Client: The target is a DUF4160 domain-containing protein from Hyphomicrobiales: MPTIFEWKGWKFLFFSLDRGEPPHVHVRKDRKELKLWLDPVRVAYNRRVPDHEVNAIVDVVNEHQKEFVDAWNRYFG

The starting nanobody is: QLQLVESGGGLVQAGGSMRLSCAASRNITDYVVGWHRQAPGKQRELVAKIEYEYTYYADSVKGRFTISRDNTKNTVYLQMNSLKVEDTAVYYCAAEKFLSDDLYWGQGTQVTVSS

A model of the two together, with the target as the first chain:
Amino acid sequence: MPTIFEWKGWKFLFFSLDRGEPPHVHVRKDRKELKLWLDPVRVAYNRRVPDHEVNAIVDVVNEHQKEFVDAWNRYFG
Amino acid sequence: QLQLVESGGGLVQAGGSMRLSCAASRNITDYVVGWHRQAPGKQRELVAKIEYEYTYYADSVKGRFTISRDNTKNTVYLQMNSLKVEDTAVYYCAAEKFLSDDLYWGQGTQVTVSS
């Protein structure tokens, strides 16, 4: 299970059991977690992440979308 | 150490229903749990996955299968309705703990759908 990116204390990672799903990333800090689909970028689920942090994280993911999809394909491809 | 034991498989006629159970040896609240299947001569494929209360289904089973979790029994279920011959496979339960490399598989349970 790799951490593929870090930003302001948030870890961006994949799970081994994610194989077979459409590309997505888990974004975690402390007890907060977002799951984001990557193609297109949209929130799959939100656990304890306030809206302003969701918006900031979505902006980061949009900025790095191609890199994250490439990472997904290397890890699961 | 986590142990997973599948049960509930068997022979069923096409159009029928079956419920599989995956009993865990301890609490699995912090685990992602999935059902996978492997038909003869094919690669193992994801069928359904549950993380917290959120679910995902392979396109081939959407609307027919339902994954659920009973945390009081440390058990995950797969309800399979409108079964087809192509659903014939060994079904495996798998669990992965968040933020670790710990991945556990059950021994599998055979599901055979006859026409």
């Amino acid at each position: 299970m790799p951490t593929i990116f870090e930003w302001k204390g948030w870890k961006f990672l994949f799970f081994s059991l994610d194989r077979g799903e459409p590309p997505h990333v888990h974004v975690r800090k402390d007890r907060k977690e977002l799951k984001l689909w990557l193609d297109p970028v949209r929130v799959a689920y939100n656990r304890r992440v306030p809206d302003h942090e969701v918006n900031a994280i979505v902006d980061v993911v949009n900025e790095h979308q191609k890199e994250f999809v490439d990472a997904w394909n290397r890890y699961f491809g | 150490q986590l142990q997973l034991v599948e049960s509930g498989g068997g022979l069923v006629q096409a159009g029928g229903s079956m419920r599989l159970s995956c009993a865990a040896s301890r609490n699995i609240t912090d685990y992602v749990v999935g059902w996978h299947r492997q038909a003869p001569g094919k690669q193992r494929e994801l069928v359904a996955k549950i993380e917290y209360e959120y679910t995902y289904y392979a396109d081939s089973v959407k609307g027919r299968f339902t994954i659920s979790r009973d945390n009081t029994k440390n058990t995950v279920y797969l309800q399979m309705n409108s079964l087809k011959v192509e659903d014939t496979a060994v079904y495996y339960c798998a669990a992965e703990k968040f933020l670790s490399d710990d991945l556990y598989w059950g021994q599998g349970t055979q599901v055979t759908v006859s026409s």

Consultant: Every structure and binding effect here is predicted; none is measured.

Client: Numbering each chain sequentially, the first variant swaps binder V to I at position 32 in CDR1 and F to R at position 98 in CDR3. V32 touches target F15 and L17, and F98 touches target F15. Should I expect a boost in binding?

Consultant: Yes, a boost is predicted, making this the running best. Both positions keep those contacts, while R98 adds a salt bridge to target E33 and a backbone hydrogen bond to target R28. Binder E51 gains a hydrogen bond to target Y45. The added polar contacts probably help, though neither swap is tried alone.

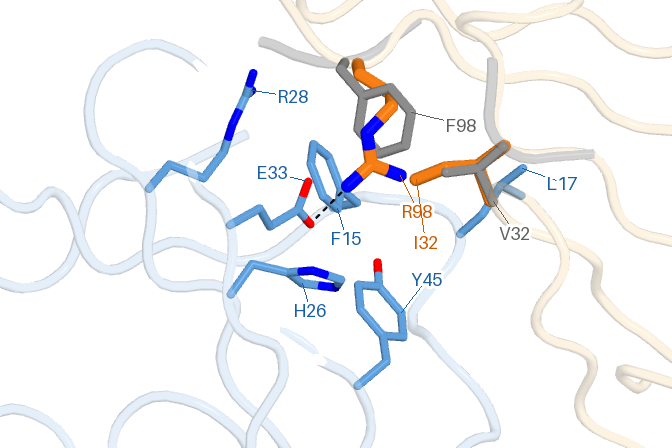
V to I at 32 and F to R at 98, old side chains gray and new orange, with target F15, L17, R28 and E33 in blue. The close-ups each come from a single predicted structure, whose polar contacts are dashed; the description keeps to bonds found in a majority of the models.

Client: Binder K49 in CDR2 forms salt bridges with target D18 and E21, rests against L17 and hydrogen-bonds to its backbone. Does K to I at position 49, with R to T at position 98, hold the target more firmly?

Consultant: No, far less firmly in the prediction. I49 retains only the packing against target L17. T98 touches target F15 and R28 and hydrogen-bonds to R28, but the E33 bridge is gone. Removing two positive charges that face acidic residues is the likely cost.

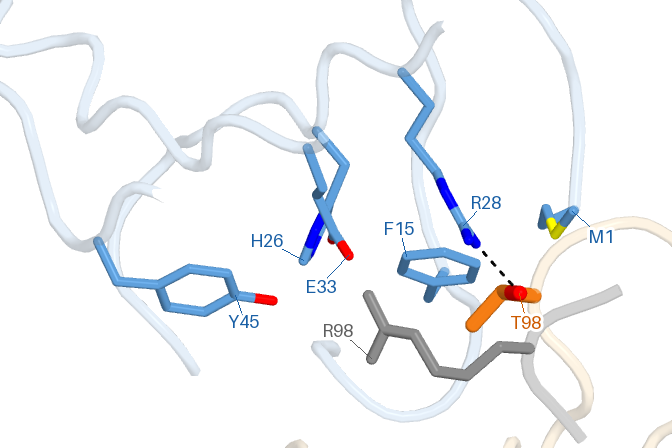
R to T at 98, near target F15, R28 and E33.

Client: In CDR2, Y54 lies against target Y45, and Y56 against target E21, P22 and W37. Assess whether Y to H at position 54 with Y to F at position 56 damages binding.

Consultant: It does; predicted binding suffers. Both new rings keep the same neighbours, so the contacts don't explain the decline.

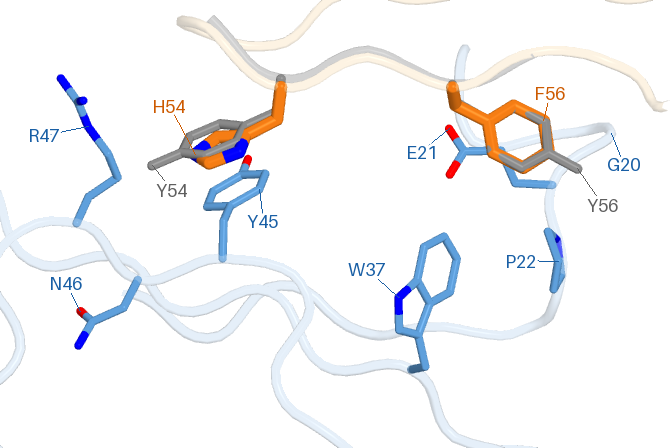
Y to H at 54 and Y to F at 56, with target E21, P22, W37 and Y45.

Client: Binder R98 pairs with target E33 and also contacts F15 and R28. Should I expect R to E at position 98 to boost binding?

Consultant: No, expect a decline. E98 still touches target F15 and forms a salt bridge with R28, but sits near the negative E33. Trading attraction to E33 for repulsion probably outweighs the new bridge.

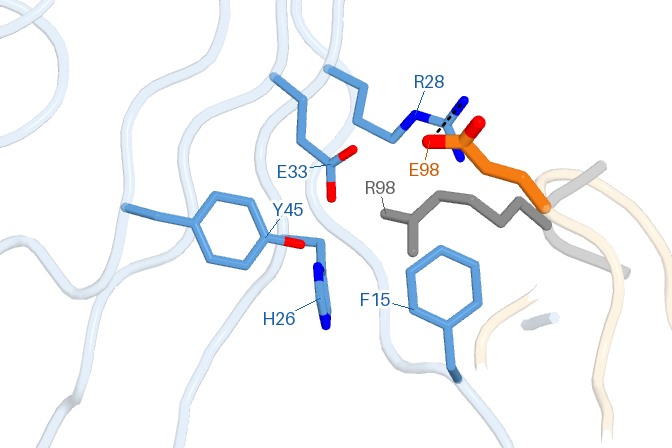
R to E at 98, with target F15, R28 and E33.

Client: E96 in CDR3 lies along target F15, S16 and L17, hydrogen-bonding to the backbone of the last two and to the S16 side chain. I'm curious whether E to Q at position 96 leaves the target bound more firmly.

Consultant: No, less firmly, as modelled. Q96 keeps the packing and backbone bonds but loses the bond to the target's S16 side chain. A charged carboxylate may accept hydrogen bonds here better than a neutral amide.

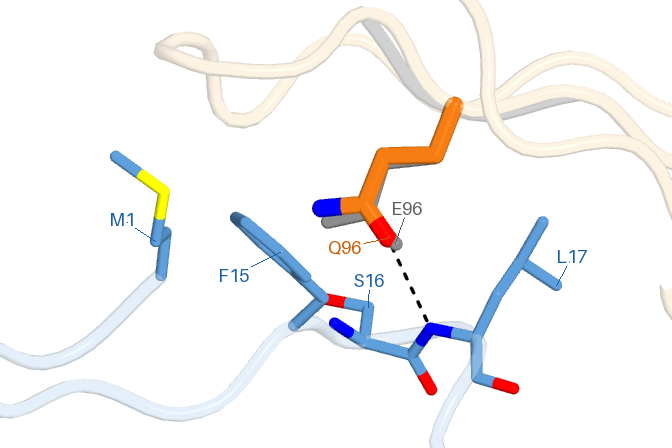
E to Q at 96, beside target F15, S16 and L17.

Client: K97 in CDR3 has no lasting contact with the target. Assess whether K to D at position 97 damages binding.

Consultant: It doesn't; predicted binding improves, and this becomes the running best. D97 makes no lasting contact either, though binder D101 now rests against target M1. The effect may be indirect, through loop shape or overall charge.

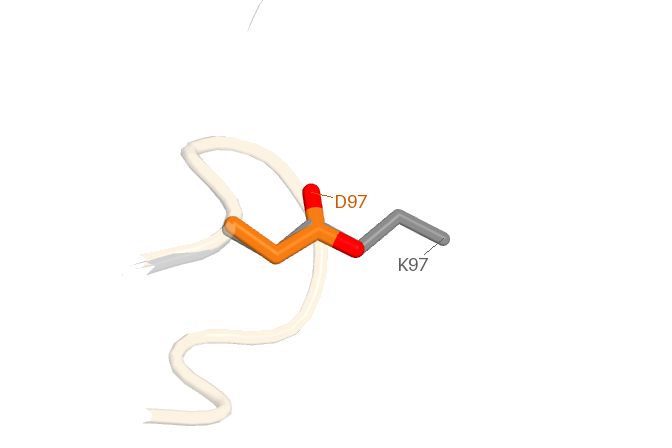
K to D at 97, with no target residue near enough to draw.

Client: Y52 in CDR2 hydrogen-bonds to target E33 and leans on target Y45 and R47. Should I expect a boost from Y to H at position 52?

Consultant: No, expect a decline. H52 keeps only the contact with target R47. The smaller ring probably cannot span the same surface or reach E33 as the tyrosine hydroxyl does.

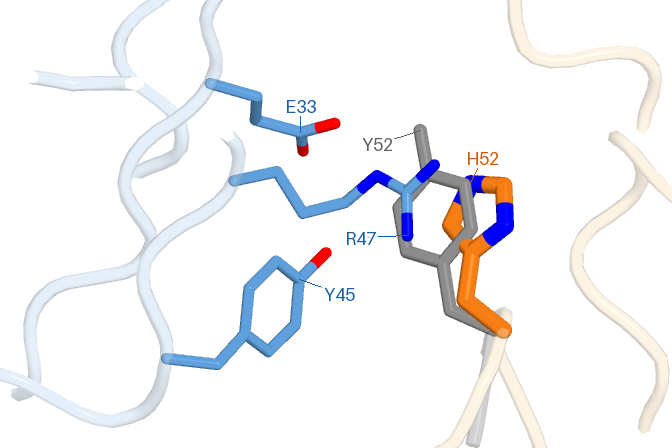
Y to H at 52, with target E33, Y45 and R47.

Client: Binder Y56 covers target E21, P22 and W37, while R98 bridges to target E33. Does Y to I at position 56 with R to H at position 98 give a firmer hold than the running best?

Consultant: No, a far weaker one is predicted. I56 reaches only target E21, and H98 keeps target F15 and R28 but loses the bridge. Losing an aromatic face and trading arginine for mostly neutral histidine may both contribute.

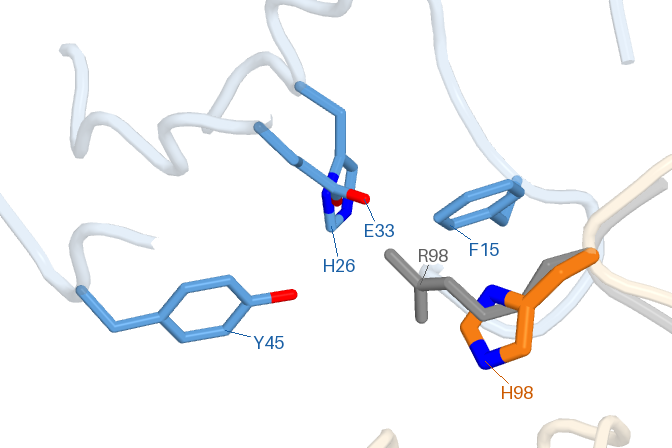
R to H at 98, near target F15, H26, E33 and Y45.

Client: L103 in CDR3 touches target L17, and R98 contacts target F15, R28 and E33. Assess whether R to K at position 98 with L to A at position 103 damages binding.

Consultant: It does; computed binding suffers. K98 preserves arginine's contacts and adds a hydrogen bond to target Y45. A103 merely grazes target S16, and neither it nor binder K49 packs against L17. Uncovering that leucine is a plausible cause, but the swaps aren't separated.

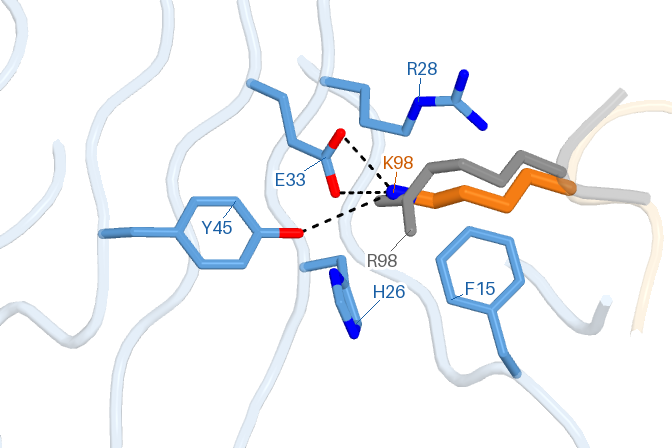
R to K at 98, with target F15, R28, E33 and Y45.

Client: Binder K49 engages target L17, D18 and E21, and A94 in CDR3 touches that same L17. Should I expect K to P at position 49 with A to R at position 94 to boost binding?

Consultant: No, expect a steep decline. P49 only brushes target E21, losing both salt bridges and the hydrogen bond. R94 touches target L17 but replaces none of them. Those losses probably matter, and proline may also distort the binder's backbone.

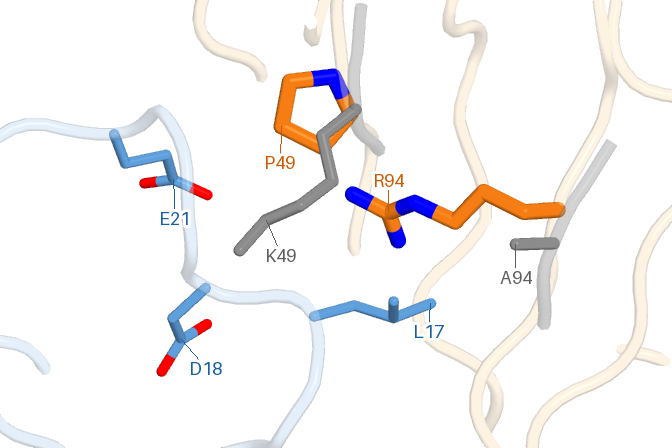
K to P at 49 and A to R at 94, with target L17, D18 and E21.

Client: Binder E96 bonds to the target backbone at S16 and L17, and R98 pairs with target E33. I'd appreciate your insight on whether E to I at position 96 with R to K at position 98 binds more firmly.

Consultant: No, far less firmly, by prediction. I96 keeps the packing but loses those hydrogen bonds, and binder K49 loses its bridge to target D18. K98 still pairs with E33, so suspicion falls mainly on isoleucine, whose side chain cannot hydrogen-bond.

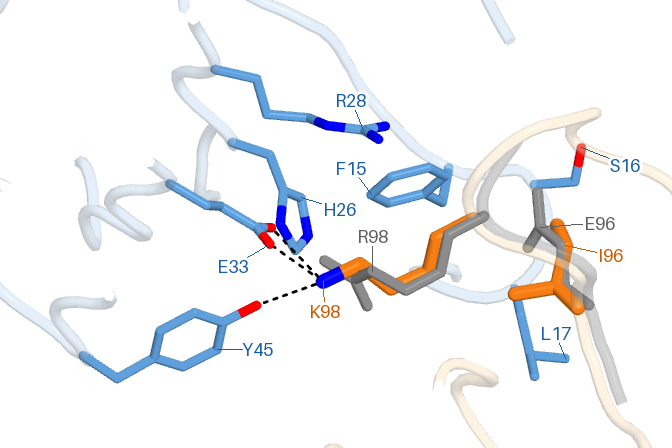
E to I at 96 and R to K at 98, with target F15, S16, L17 and E33.

Client: Binder Y54 rests on target Y45, and R98 meets target F15, R28 and E33. Assess whether Y to V at position 54 with R to Y at position 98 damages binding.

Consultant: It does; modelled binding suffers greatly. V54 still touches target Y45, and Y98 keeps target F15 and R28 without the E33 bridge. The missing charge and valine's smaller surface could both be responsible.

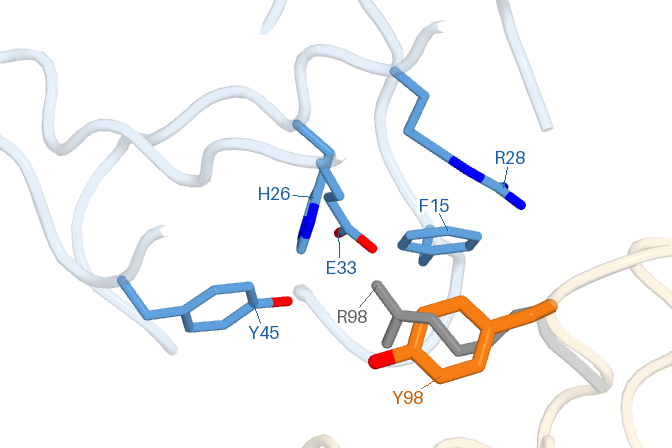
R to Y at 98, near target F15, R28 and E33.

Client: Binder Y54 meets target Y45, and Y56 meets target E21, P22 and W37. Should I expect a boost from Y to T at position 54 with Y to F at position 56?

Consultant: No, expect a decline. T54 stays against target Y45, while F56 loses target W37. The earlier F56 variant declines even with that contact intact, so the missing hydroxyl at 56, or the loss of tyrosine at 54, may matter in both.

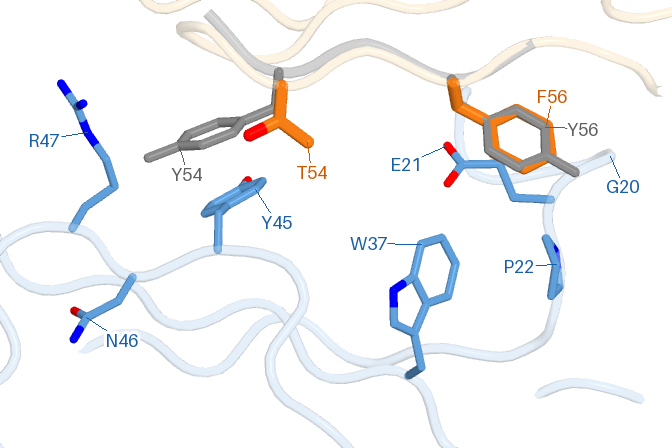
Y to T at 54 and Y to F at 56, with target E21, P22, W37 and Y45.

Client: What about Y to P at position 56 alone, replacing the ring against target E21, P22 and W37? Is the target bound more firmly?

Consultant: No, far less firmly in the model. P56 scarcely reaches target E21. Binder L46, in the framework, also loses target G20, and binder E51 loses its bond to target Y45. The ring probably supports this patch, although proline's backbone constraints may add to the damage.

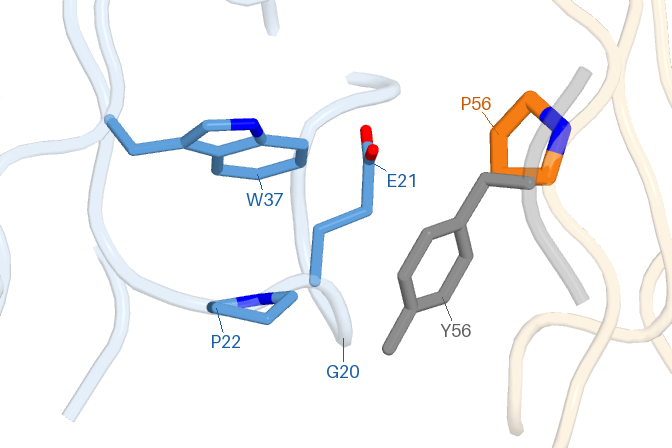
Y to P at 56, with target G20, E21, P22 and W37.

Client: Binder I32 touches target F15 and L17. Assess whether I to L at position 32 damages binding.

Consultant: It doesn't; predicted binding is about the same, and the running best keeps I32. L32 touches target F15 but not L17, suggesting some tolerance in the shape of this hydrophobic side chain.

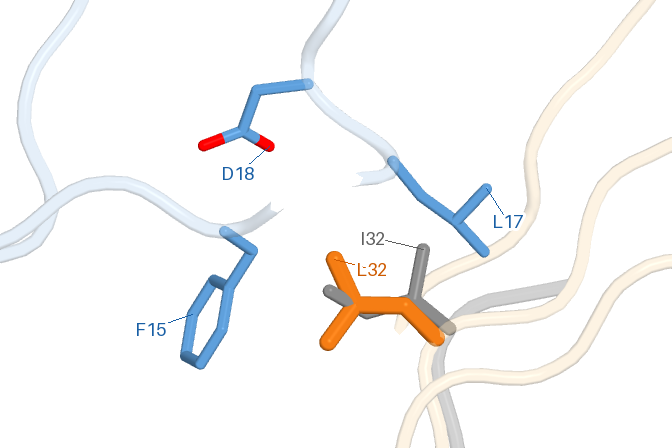
I to L at 32, beside target F15, L17 and D18.

Client: In CDR3, L99 only skims target R28, and S100 has no lasting target contact. Should I expect L to D at position 99 with S to T at position 100 to boost binding?

Consultant: Yes, a boost is predicted, and both swaps join the running best. D99 forms a salt bridge with target R28, while T100 finds no steady partner. The bridge is the likelier cause, though it isn't isolated. Unlike glutamate at 98, an acid here pairs with R28 while leaving binder R98 paired with target E33.

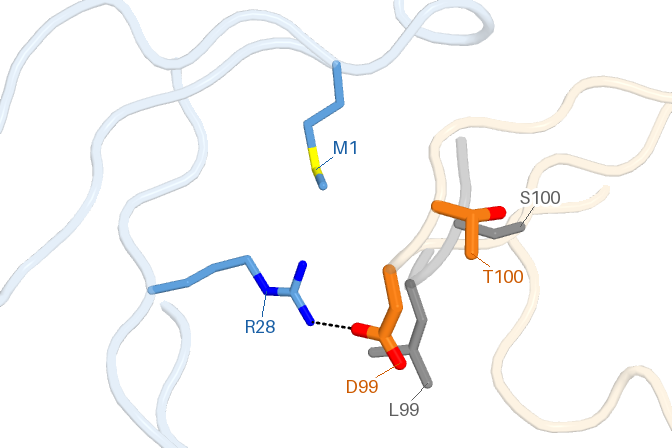
L to D at 99 and S to T at 100, with target M1 and R28.

Client: Which design is best overall?

Consultant: That last variant, which carries I32, D97, R98, D99 and T100. It is predicted to bind far better than the start, with a confidently modelled interface: QLQLVESGGGLVQAGGSMRLSCAASRNITDYIVGWHRQAPGKQRELVAKIEYEYTYYADSVKGRFTISRDNTKNTVYLQMNSLKVEDTAVYYCAAEDRDTDDLYWGQGTQVTVSS

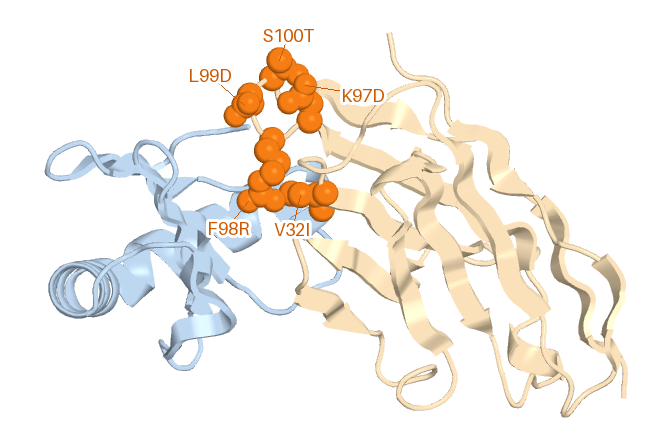
The whole final complex, target pale blue and binder pale orange, with side chains that differ from the start as orange spheres.

Client: What does this target want from a binder?

Consultant: The predictions favor charges matched residue by residue: binder K49 against target D18 and E21, R98 against target E33, and D99 against target R28. They also favor glutamate at 96 for bonding to the target backbone at S16 and L17, and aspartate over lysine at 97, apparently indirectly. Binder E51 and E53 pair with target K35 and R47, though no variant tests them.

For packing, they favor isoleucine or leucine at 32 against target F15, and nonpolar cover for target L17, which binder A94 and L103 help supply. Tyrosines are preferred at 52 and 54, beside target Y45, and at 56, over target P22 and W37. The evidence for 49, 54, 94, 99 and 103 comes only from paired swaps.

They weigh against replacing those tyrosines, putting proline at 49 or 56, or removing the charge at 49, 96 or 98.